# Fitting a nanobody to a DUF4145 domain-containing protein

A binder at this site had to cover greasy helical surface while accommodating the acidic loop beside it. Burying nonpolar side chains is generally favourable, but taking water away from a carboxylate is costly unless another partner replaces it. The target was a DUF4145 domain-containing protein from Flavobacteriaceae, and the binder was a nanobody (VHH). All structures and outcomes here were computed, and none came from an assay.

Target sequence: MEQIRNYNLEEFKKLLLNHFKEIYDLELLILKGHIITEFTINCYLENLSNSLDANFFKERYNHSLKIGMIEHFGKFGGRTLEIVKSLRLLNKIRNGIAHTLTVNEQLIQEYVNSVSQIASEDFINPDYEIRLKFSMATGYLCGEIFGEYYEQREKKEE

Starting nanobody: QVQLQESGGGLVQPGGSLRLSCAASGRILSNRSSSWFRQAPGKEREFVAVALSRFGMEFYADSVQGRFTVSRDDAKNTVYLQMNSLKPEDTAVYYCAIAQKPSRDTTEYYWGQGTQVTVSA

The two are predicted to dock like this:
């Protein structure tokens, strides 16, 4: 959905929360969360590009390559490698579903814990359902990436 | 020593509203998630709502989605739970919880003592 390029922070937050609350199937939640994460990465990489015509929504770069671009060129204030680790774990979870038709809950816990460390927030509370843990972790991760994109986008427009 | 104190509970009729407050000693809300849990007699404690410290994301249990709103006032070091359209099923002791520093495998919380909410005709 290319329209997220023009979202403000509240519109993006609403998009995330509406998708998470509407999806009760864990497998579908992960697949859609991965898609939203990629759209967020597309916005970030387009803004990082030196080309005004960059279009990461139509480019044929795979998800793993986009993560690699963030690893090499991302600017998250010293947290870039930690963010990349979390993105790679999310990608591994999604790829596991595509290959095995099953959800790896231990890998989800590893992913959630990696994002929890970045946030210094607890997403791993045993009283949280795994769907909630995944949604909080993915919401935080997308929020950090979109937030950096939004701030840099706003600077260019001024 | 961190202490959390809930307030604002009480008796209310179905359809009514209450606002719970959780005042924290010290400035511990920065960079910490703030949650509400509840426990009805004879039932396990259940998640109600969480406010993340950054980006302002809020998540809710399905049973309260659209009726409850969690919020934070970091300047006052206070977490709030606005409860609208209350139902008898919302009757419980409500607990405020603030996550301590997370670890890879475990999470510790600062917990309040709880405040009773009773919804009855």
């Amino acid at each position: 959905m290319e329209q997220i390029r023009n979202y403000n922070l509240e519109e993006f937050k609403k998009l995330l929360l509406n998708h998470f609350k509407e999806i009760y199937d864990l497998e579908l939640l992960i697949l859609k969360g991965h898609i939203i994460t990629e759209f967020t990465i597309n916005c970030y990489l387009e803004n990082l590009s030196n080309s005004l015509d960059a279009n990461f929504f139509k480019e044929r770069y795979n998800h793993s390559l986009k993560i690699g671009m963030i690893e090499h060129f991302g600017k998250f204030g010293g947290r870039t490698l930690e963010i990349v680790k979390s993105l790679r774990l999310l990608n591994k979870i999604r790829n596991g579903i595509a290959h095995t038709l099953t959800v790896n809950e231990q890998l989800i816990q590893e992913y959630v814990n990696s994002v929890s460390q970045i946030a210094s927030e607890d997403f791993i509370n045993p009283d949280y359902e795994i769907r909630l843990k995944f949604s909080m972790a993915t919401g935080y991760l997308c929020g950090e990436i979109f937030g950096e994109y939004y701030e840099q986008r706003e600077k260019k427009e001024e | 020593q961190v202490q959390l104190q809930e307030s604002g509970g009480g008796l209310v009729q179905p359809g009514g509203s209450l606002r719970l407050s959780c005042a924290a000693s010290g400035r511990i809300l920065s960079n910490r998630s703030s949650s509400w849990f509840r426990q009805a007699p004879g039932k396990e404690r259940e998640f109600v709502a969480v406010a993340l410290s950054r980006f302002g994301m809020e998540f809710y249990a399905d049973s309260v989605q659209g009726r409850f709103t969690v919020s934070r006032d970091d300047a006052k070091n206070t977490v709030y739970l606005q409860m609208n359209s209350l139902k008898p099923e919302d009757t419980a002791v409500y607990y405020c919880a603030i996550a301590q520093k997370p670890s890879r495998d475990t999470t510790e919380y600062y917990w309040g003592q709880g405040t009773q909410v009773t919804v009855s005709a």

Residues are numbered sequentially along each chain, not by an antibody scheme. In the starting model, the nanobody's second binding loop, CDR2, spanned both kinds of surface: M57 and F59 lay against the target's helices, while S53 and R54 hydrogen-bonded to target E121. CDR3 ran along the acidic loop, and framework residues R45 and D62 formed salt bridges with target D127 and R131, respectively. A script chose substitutions in the nanobody, and each design was built on and compared with the best so far, the incumbent.

## CDR2 and CDR3 around the acidic loop

Binding after S53Y/F59K, both in CDR2, was predicted to be far weaker. In the incumbent, S53 had hydrogen-bonded to target E121, and F59 had rested against target L17, L132, S135 and M136. The variant could not be placed reliably, so its contacts were unknown. A charged lysine would plausibly suit that largely nonpolar patch poorly, but this design alone could not separate the substitutions. Neither was kept.

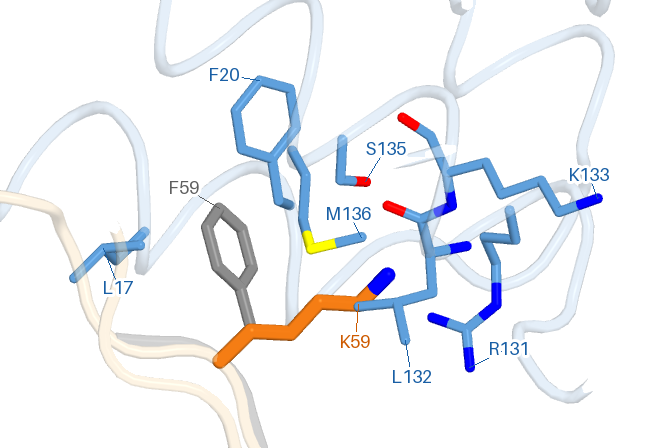
F59K, with the variant laid onto the earlier pose, showing the old side chain in gray, the new one in orange and target residues including L17, L132, S135 and M136 in blue. These views use one predicted model apiece and draw its polar contacts as dashes; the text counts only contacts that most of the models share.

The R104G variant, altered in CDR3, was predicted to bind about as well as the incumbent. Arginine had leaned on target N113, whereas glycine only grazed target I124, and binder S35 lost its hydrogen bond to target Y128. Neither lost contact appeared essential, and the incumbent stayed.

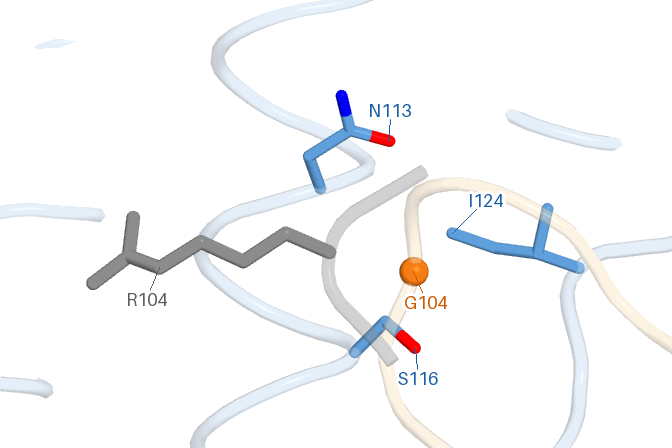
R104G near target N113, S116 and I124, with the old binder laid onto the new pose.

Introducing N31R/S53N, in CDR1 and CDR2, gave looser predicted binding. N31 had brushed target S120 and E121, and S53 had hydrogen-bonded to the latter, but neither replacement held a lasting contact. Binder S35, R45 and R54 also lost their respective contacts with target Y128, D127 and Y140. This suggested a wider disturbance that could not be assigned to either substitution, and the pair was discarded.

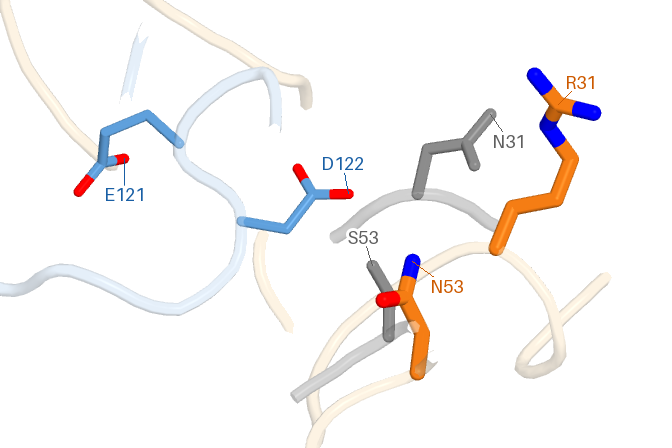
N31R/S53N with target E121 and D122.

S53Y alone had essentially no effect on predicted binding and was not adopted. Tyrosine gave up serine's hydrogen bonds to target E121 and merely skimmed target S120, so those bonds seemed dispensable. This also pointed to F59K, alone or in combination, as the likely source of the earlier large loss.

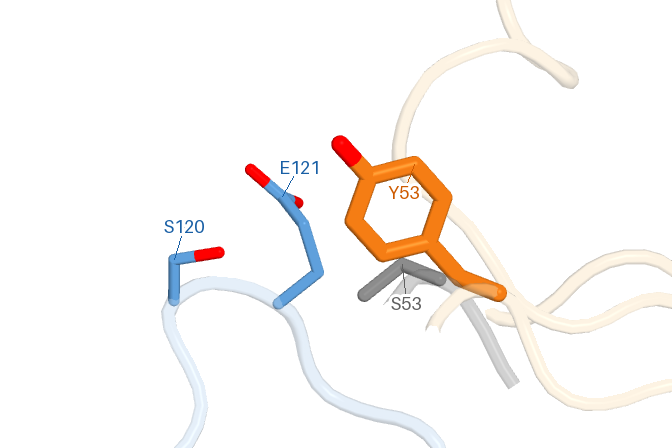
S53Y with target S120 and E121.

## The middle of CDR3

Predicted binding after D105L was about the same. Aspartate and leucine each made only glancing contact with target I124, so the added hydrophobic surface probably found little to cover. The salt bridge from binder R45 to target D127 disappeared without evident cost. The incumbent stood.

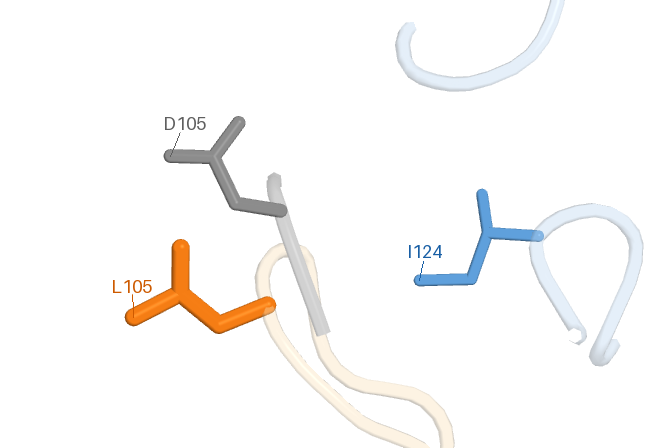
D105L beside target I124.

The R104P variant was expected to bind about as well as the incumbent. Arginine's contact with target N113 was lost, and proline found no stable partner. Tolerance of both flexible glycine and rigid proline suggested that the interface asked little of this position.

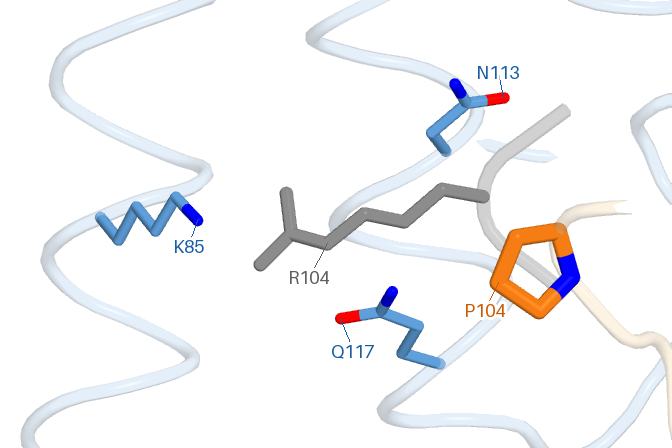
R104P with target K85, N113 and Q117.

With D105E introduced, modelled binding held steady. Glutamate kept the negative charge on a longer side chain but lost even the faint contact with target I124. Like its neighbour, binder position 105 appeared peripheral, and the starting nanobody remained the incumbent.

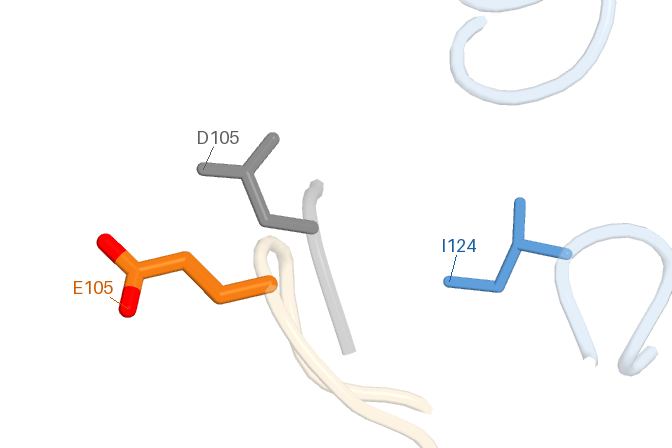
D105E and target I124.

## Around target E121 and D122

S33Q/L52I greatly improved predicted binding. In CDR1, S33 had scarcely reached target E121, whereas the longer glutamine lay against target D122 and hydrogen-bonded to its backbone and to target Y128. An amide can both donate and accept hydrogen bonds, which may have suited it to bridging this loop without adding charge. In CDR2, I52 kept leucine's contacts with target E121 and F123 but not with M136.

Elsewhere, binder F55 gained contact with target Y140. Binder S35 and T107 lost their hydrogen bonds to target Y128 and D122, and binder Y109 stopped packing against target N125. The glutamine's new bonds offered an attractive explanation, but neither substitution was tried alone, so the credit belonged to the pair. Both were carried forward in the new incumbent.

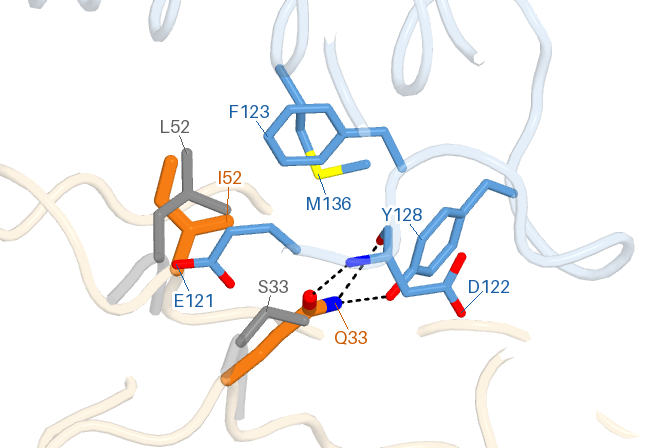
S33Q/L52I with target E121, D122, F123, Y128 and M136.

Binding after T107I, in CDR3, was computed to be about the same. Isoleucine sat against target D122 as threonine had, suggesting that the hydroxyl was unnecessary. Binder K101 gained contacts with target S120 and E121, and binder R104 formed a salt bridge with target E82, while binder Q33, F55 and P102 each lost some packing. The rearrangement brought no net benefit, and threonine stayed.

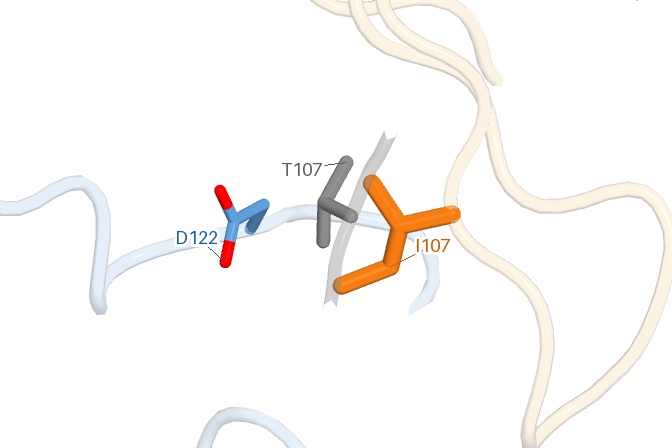
T107I beside target D122.

The S53A variant was predicted to bind the target better. Alanine removed the side-chain hydrogen bond from this CDR2 position to target E121 but preserved the backbone one. Serine's hydroxyl may not have repaid the cost of shedding its water, consistent with the earlier tolerance of tyrosine, although the contacts alone did not explain the gain. S53A joined S33Q/L52I in the incumbent.

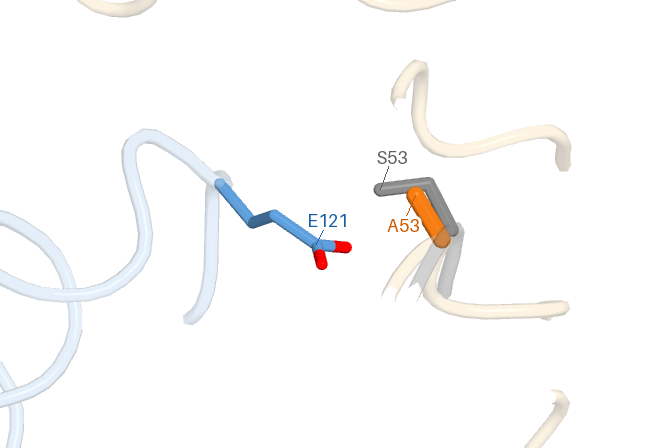
S53A beside target E121.

## CDR2 against the helices

Introducing G56W gave tighter predicted binding. In the incumbent, glycine had only a marginal contact with target K13. With tryptophan, both this position and binder F55 made backbone hydrogen bonds to that lysine. The large ring showed no packing of its own, so a reasonable inference was that replacing flexible glycine favoured a useful loop shape. G56W was carried forward.

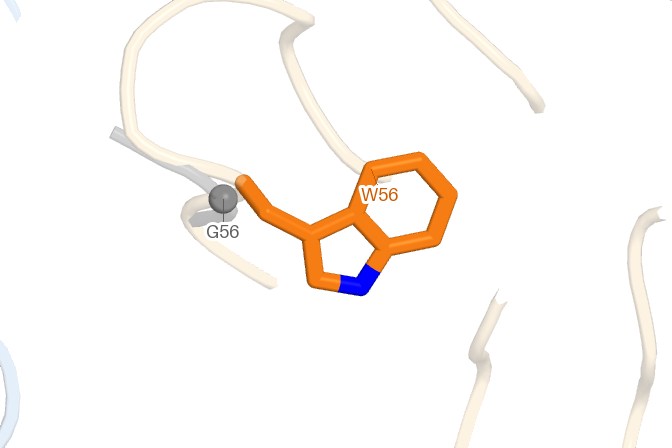
G56W, with no target residue close enough to be drawn.

R54K left predicted binding essentially unchanged. Lysine reproduced arginine's backbone hydrogen bond to target E121, its packing against target Y140 and its salt bridge with target E144, as another long, positive side chain might. Binder W56 lost its bond to target K13, a caution against attributing the previous gain to that bond alone. Arginine was retained.

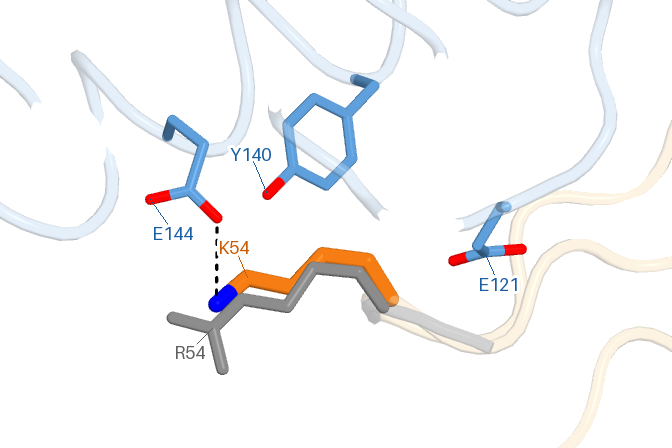
R54K with target E121, Y140 and E144.

Binding after R54Y was also predicted to be about the same. Tyrosine gave up the salt bridge but kept the contacts with target E121 and Y140, and it lay against target G143 and E144 and hydrogen-bonded to their backbone. Binder F55 shifted from target G143 to L9, binder R104 reached target Q117, and binder V50 and W56 lost contacts with target M136 and K13. New contacts apparently compensated for the missing charge, and the incumbent stayed.

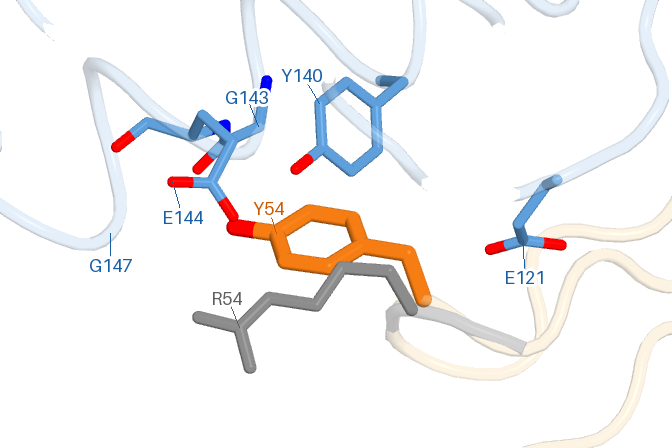
R54Y with target E121, Y140, G143, E144 and G147.

The F55I variant was predicted to bind far worse and was dropped. Phenylalanine had covered target G143 while making a backbone hydrogen bond to target K13. Isoleucine lost both interactions and settled against target Y140, and binder R54 came near the similarly charged target R79. A glycine in a helix leaves a shallow surface that a flat ring can cover, which a shorter, branched side chain probably could not match.

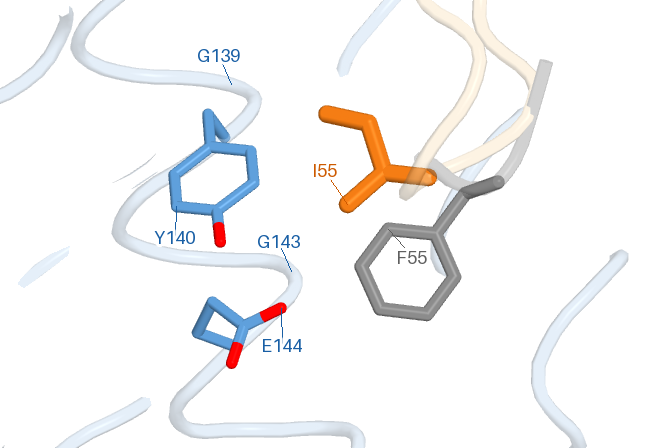
F55I with target G139, Y140, G143 and E144.

When F55I/Y109H was introduced, modelled binding was far looser than the incumbent's. I55 again exchanged target K13 and G143 for Y140, and this time binder R54 lost its packing on that tyrosine. In CDR3, H109 preserved Y109's hydrogen bond and packing with target D122. Because F55I alone had caused a large loss, it was the likely cause here, and the histidine's own effect remained unresolved. Neither substitution was kept.

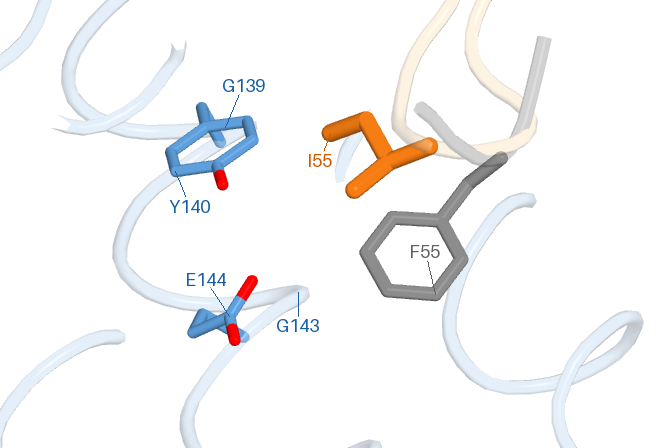
F55I in the F55I/Y109H design, with target G139, Y140, G143 and E144.

I52S greatly weakened predicted binding. In the incumbent, isoleucine was nestled against target F123 and Y140, where the acidic loop met a helix, whereas serine only brushed target E121. Leucine and isoleucine had both reached target F123, so this position seemed to need nonpolar bulk that a small, polar side chain lacked. Isoleucine stayed.

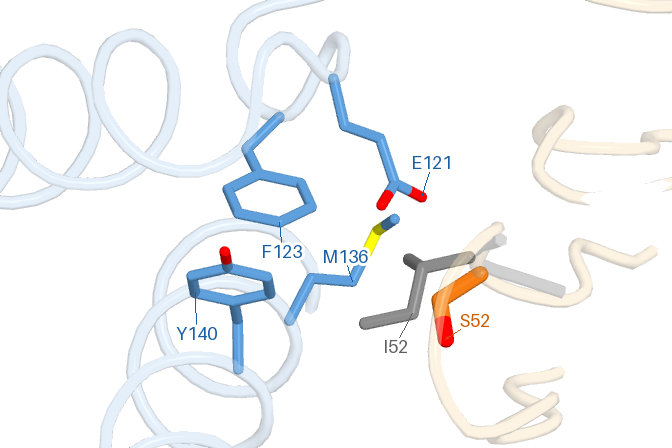
I52S with target E121, F123, M136 and Y140.

Predicted binding after F55W was about the same. Tryptophan preserved the backbone hydrogen bond to target K13 and the contact with target G143, and extended to target L9 and G147. Set beside F55I, this supported a preference for an aromatic ring, though the extra area earned no clear advantage. Phenylalanine was retained.

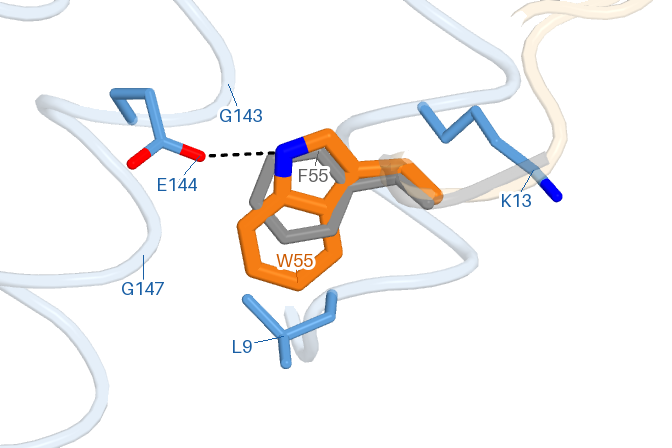
F55W with target L9, K13, G143, E144 and G147.

## CDR3 beside the acidic loop

The T107Y variant was predicted to bind about as well as the incumbent and was not adopted. Tyrosine kept the contact with target D122, lay against target E121, and hydrogen-bonded to that residue's backbone and to target S116. Binder R54, F55 and K101 gained packing, while binder Q33 and P102 lost packing on target D122 and S120. As with isoleucine here, gains and losses may have cancelled.

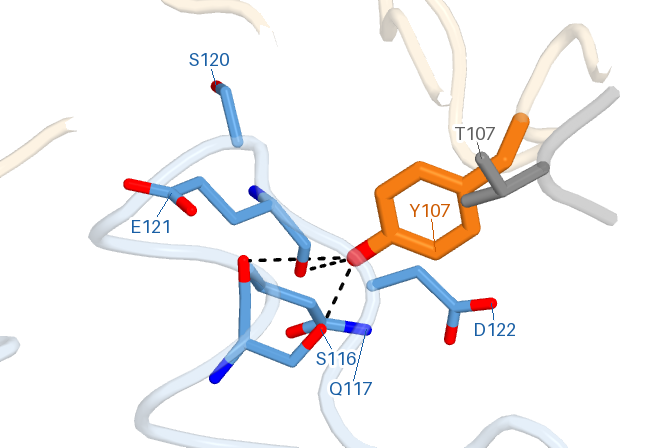
T107Y with target S116, Q117, S120, E121 and D122.

## The whole interface

The best design overall carried S33Q/L52I/S53A/G56W. It was predicted to bind far better than the starting nanobody, and its interface was modelled with confidence.

Final nanobody: QVQLQESGGGLVQPGGSLRLSCAASGRILSNRQSSWFRQAPGKEREFVAVAIARFWMEFYADSVQGRFTVSRDDAKNTVYLQMNSLKPEDTAVYYCAIAQKPSRDTTEYYWGQGTQVTVSA

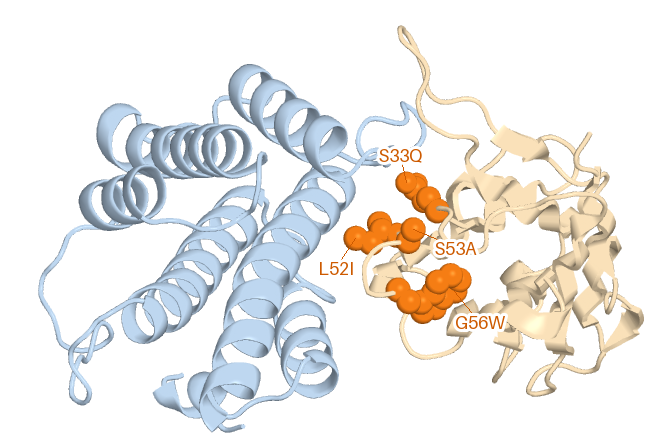
The whole final complex, with the target in pale blue, the binder in pale orange and the side chains that differ from the start as orange spheres.

The predictions favoured an interface centred on CDR2. Binder position 52 called for a substantial aliphatic side chain against target F123 and Y140, and position 55 for an aromatic ring over target G143. Alanine was preferred at binder position 53 and tryptophan over glycine at 56, both contacting the target through backbone hydrogen bonds, while position 54 accepted arginine, lysine or tyrosine. At the acidic loop, the favoured design used binder Q33, introduced together with I52, to link the backbone of target D122 with target Y128.

Binder M57, F59 and framework F47 covered nonpolar surface, with binder R45, D62 and Y109 supplying polar contacts, although none of these was varied alone. Substitutions at binder positions 104, 105 and 107 brought no predicted gain, even when they added contacts. The predictions argued against a small polar residue at binder position 52, a branched aliphatic one at 55, the N31R/S53N pair and, less directly, a charge at 59. They favoured keeping the helices covered with well-fitting hydrophobic side chains while meeting the acidic loop with well-placed hydrogen bonds.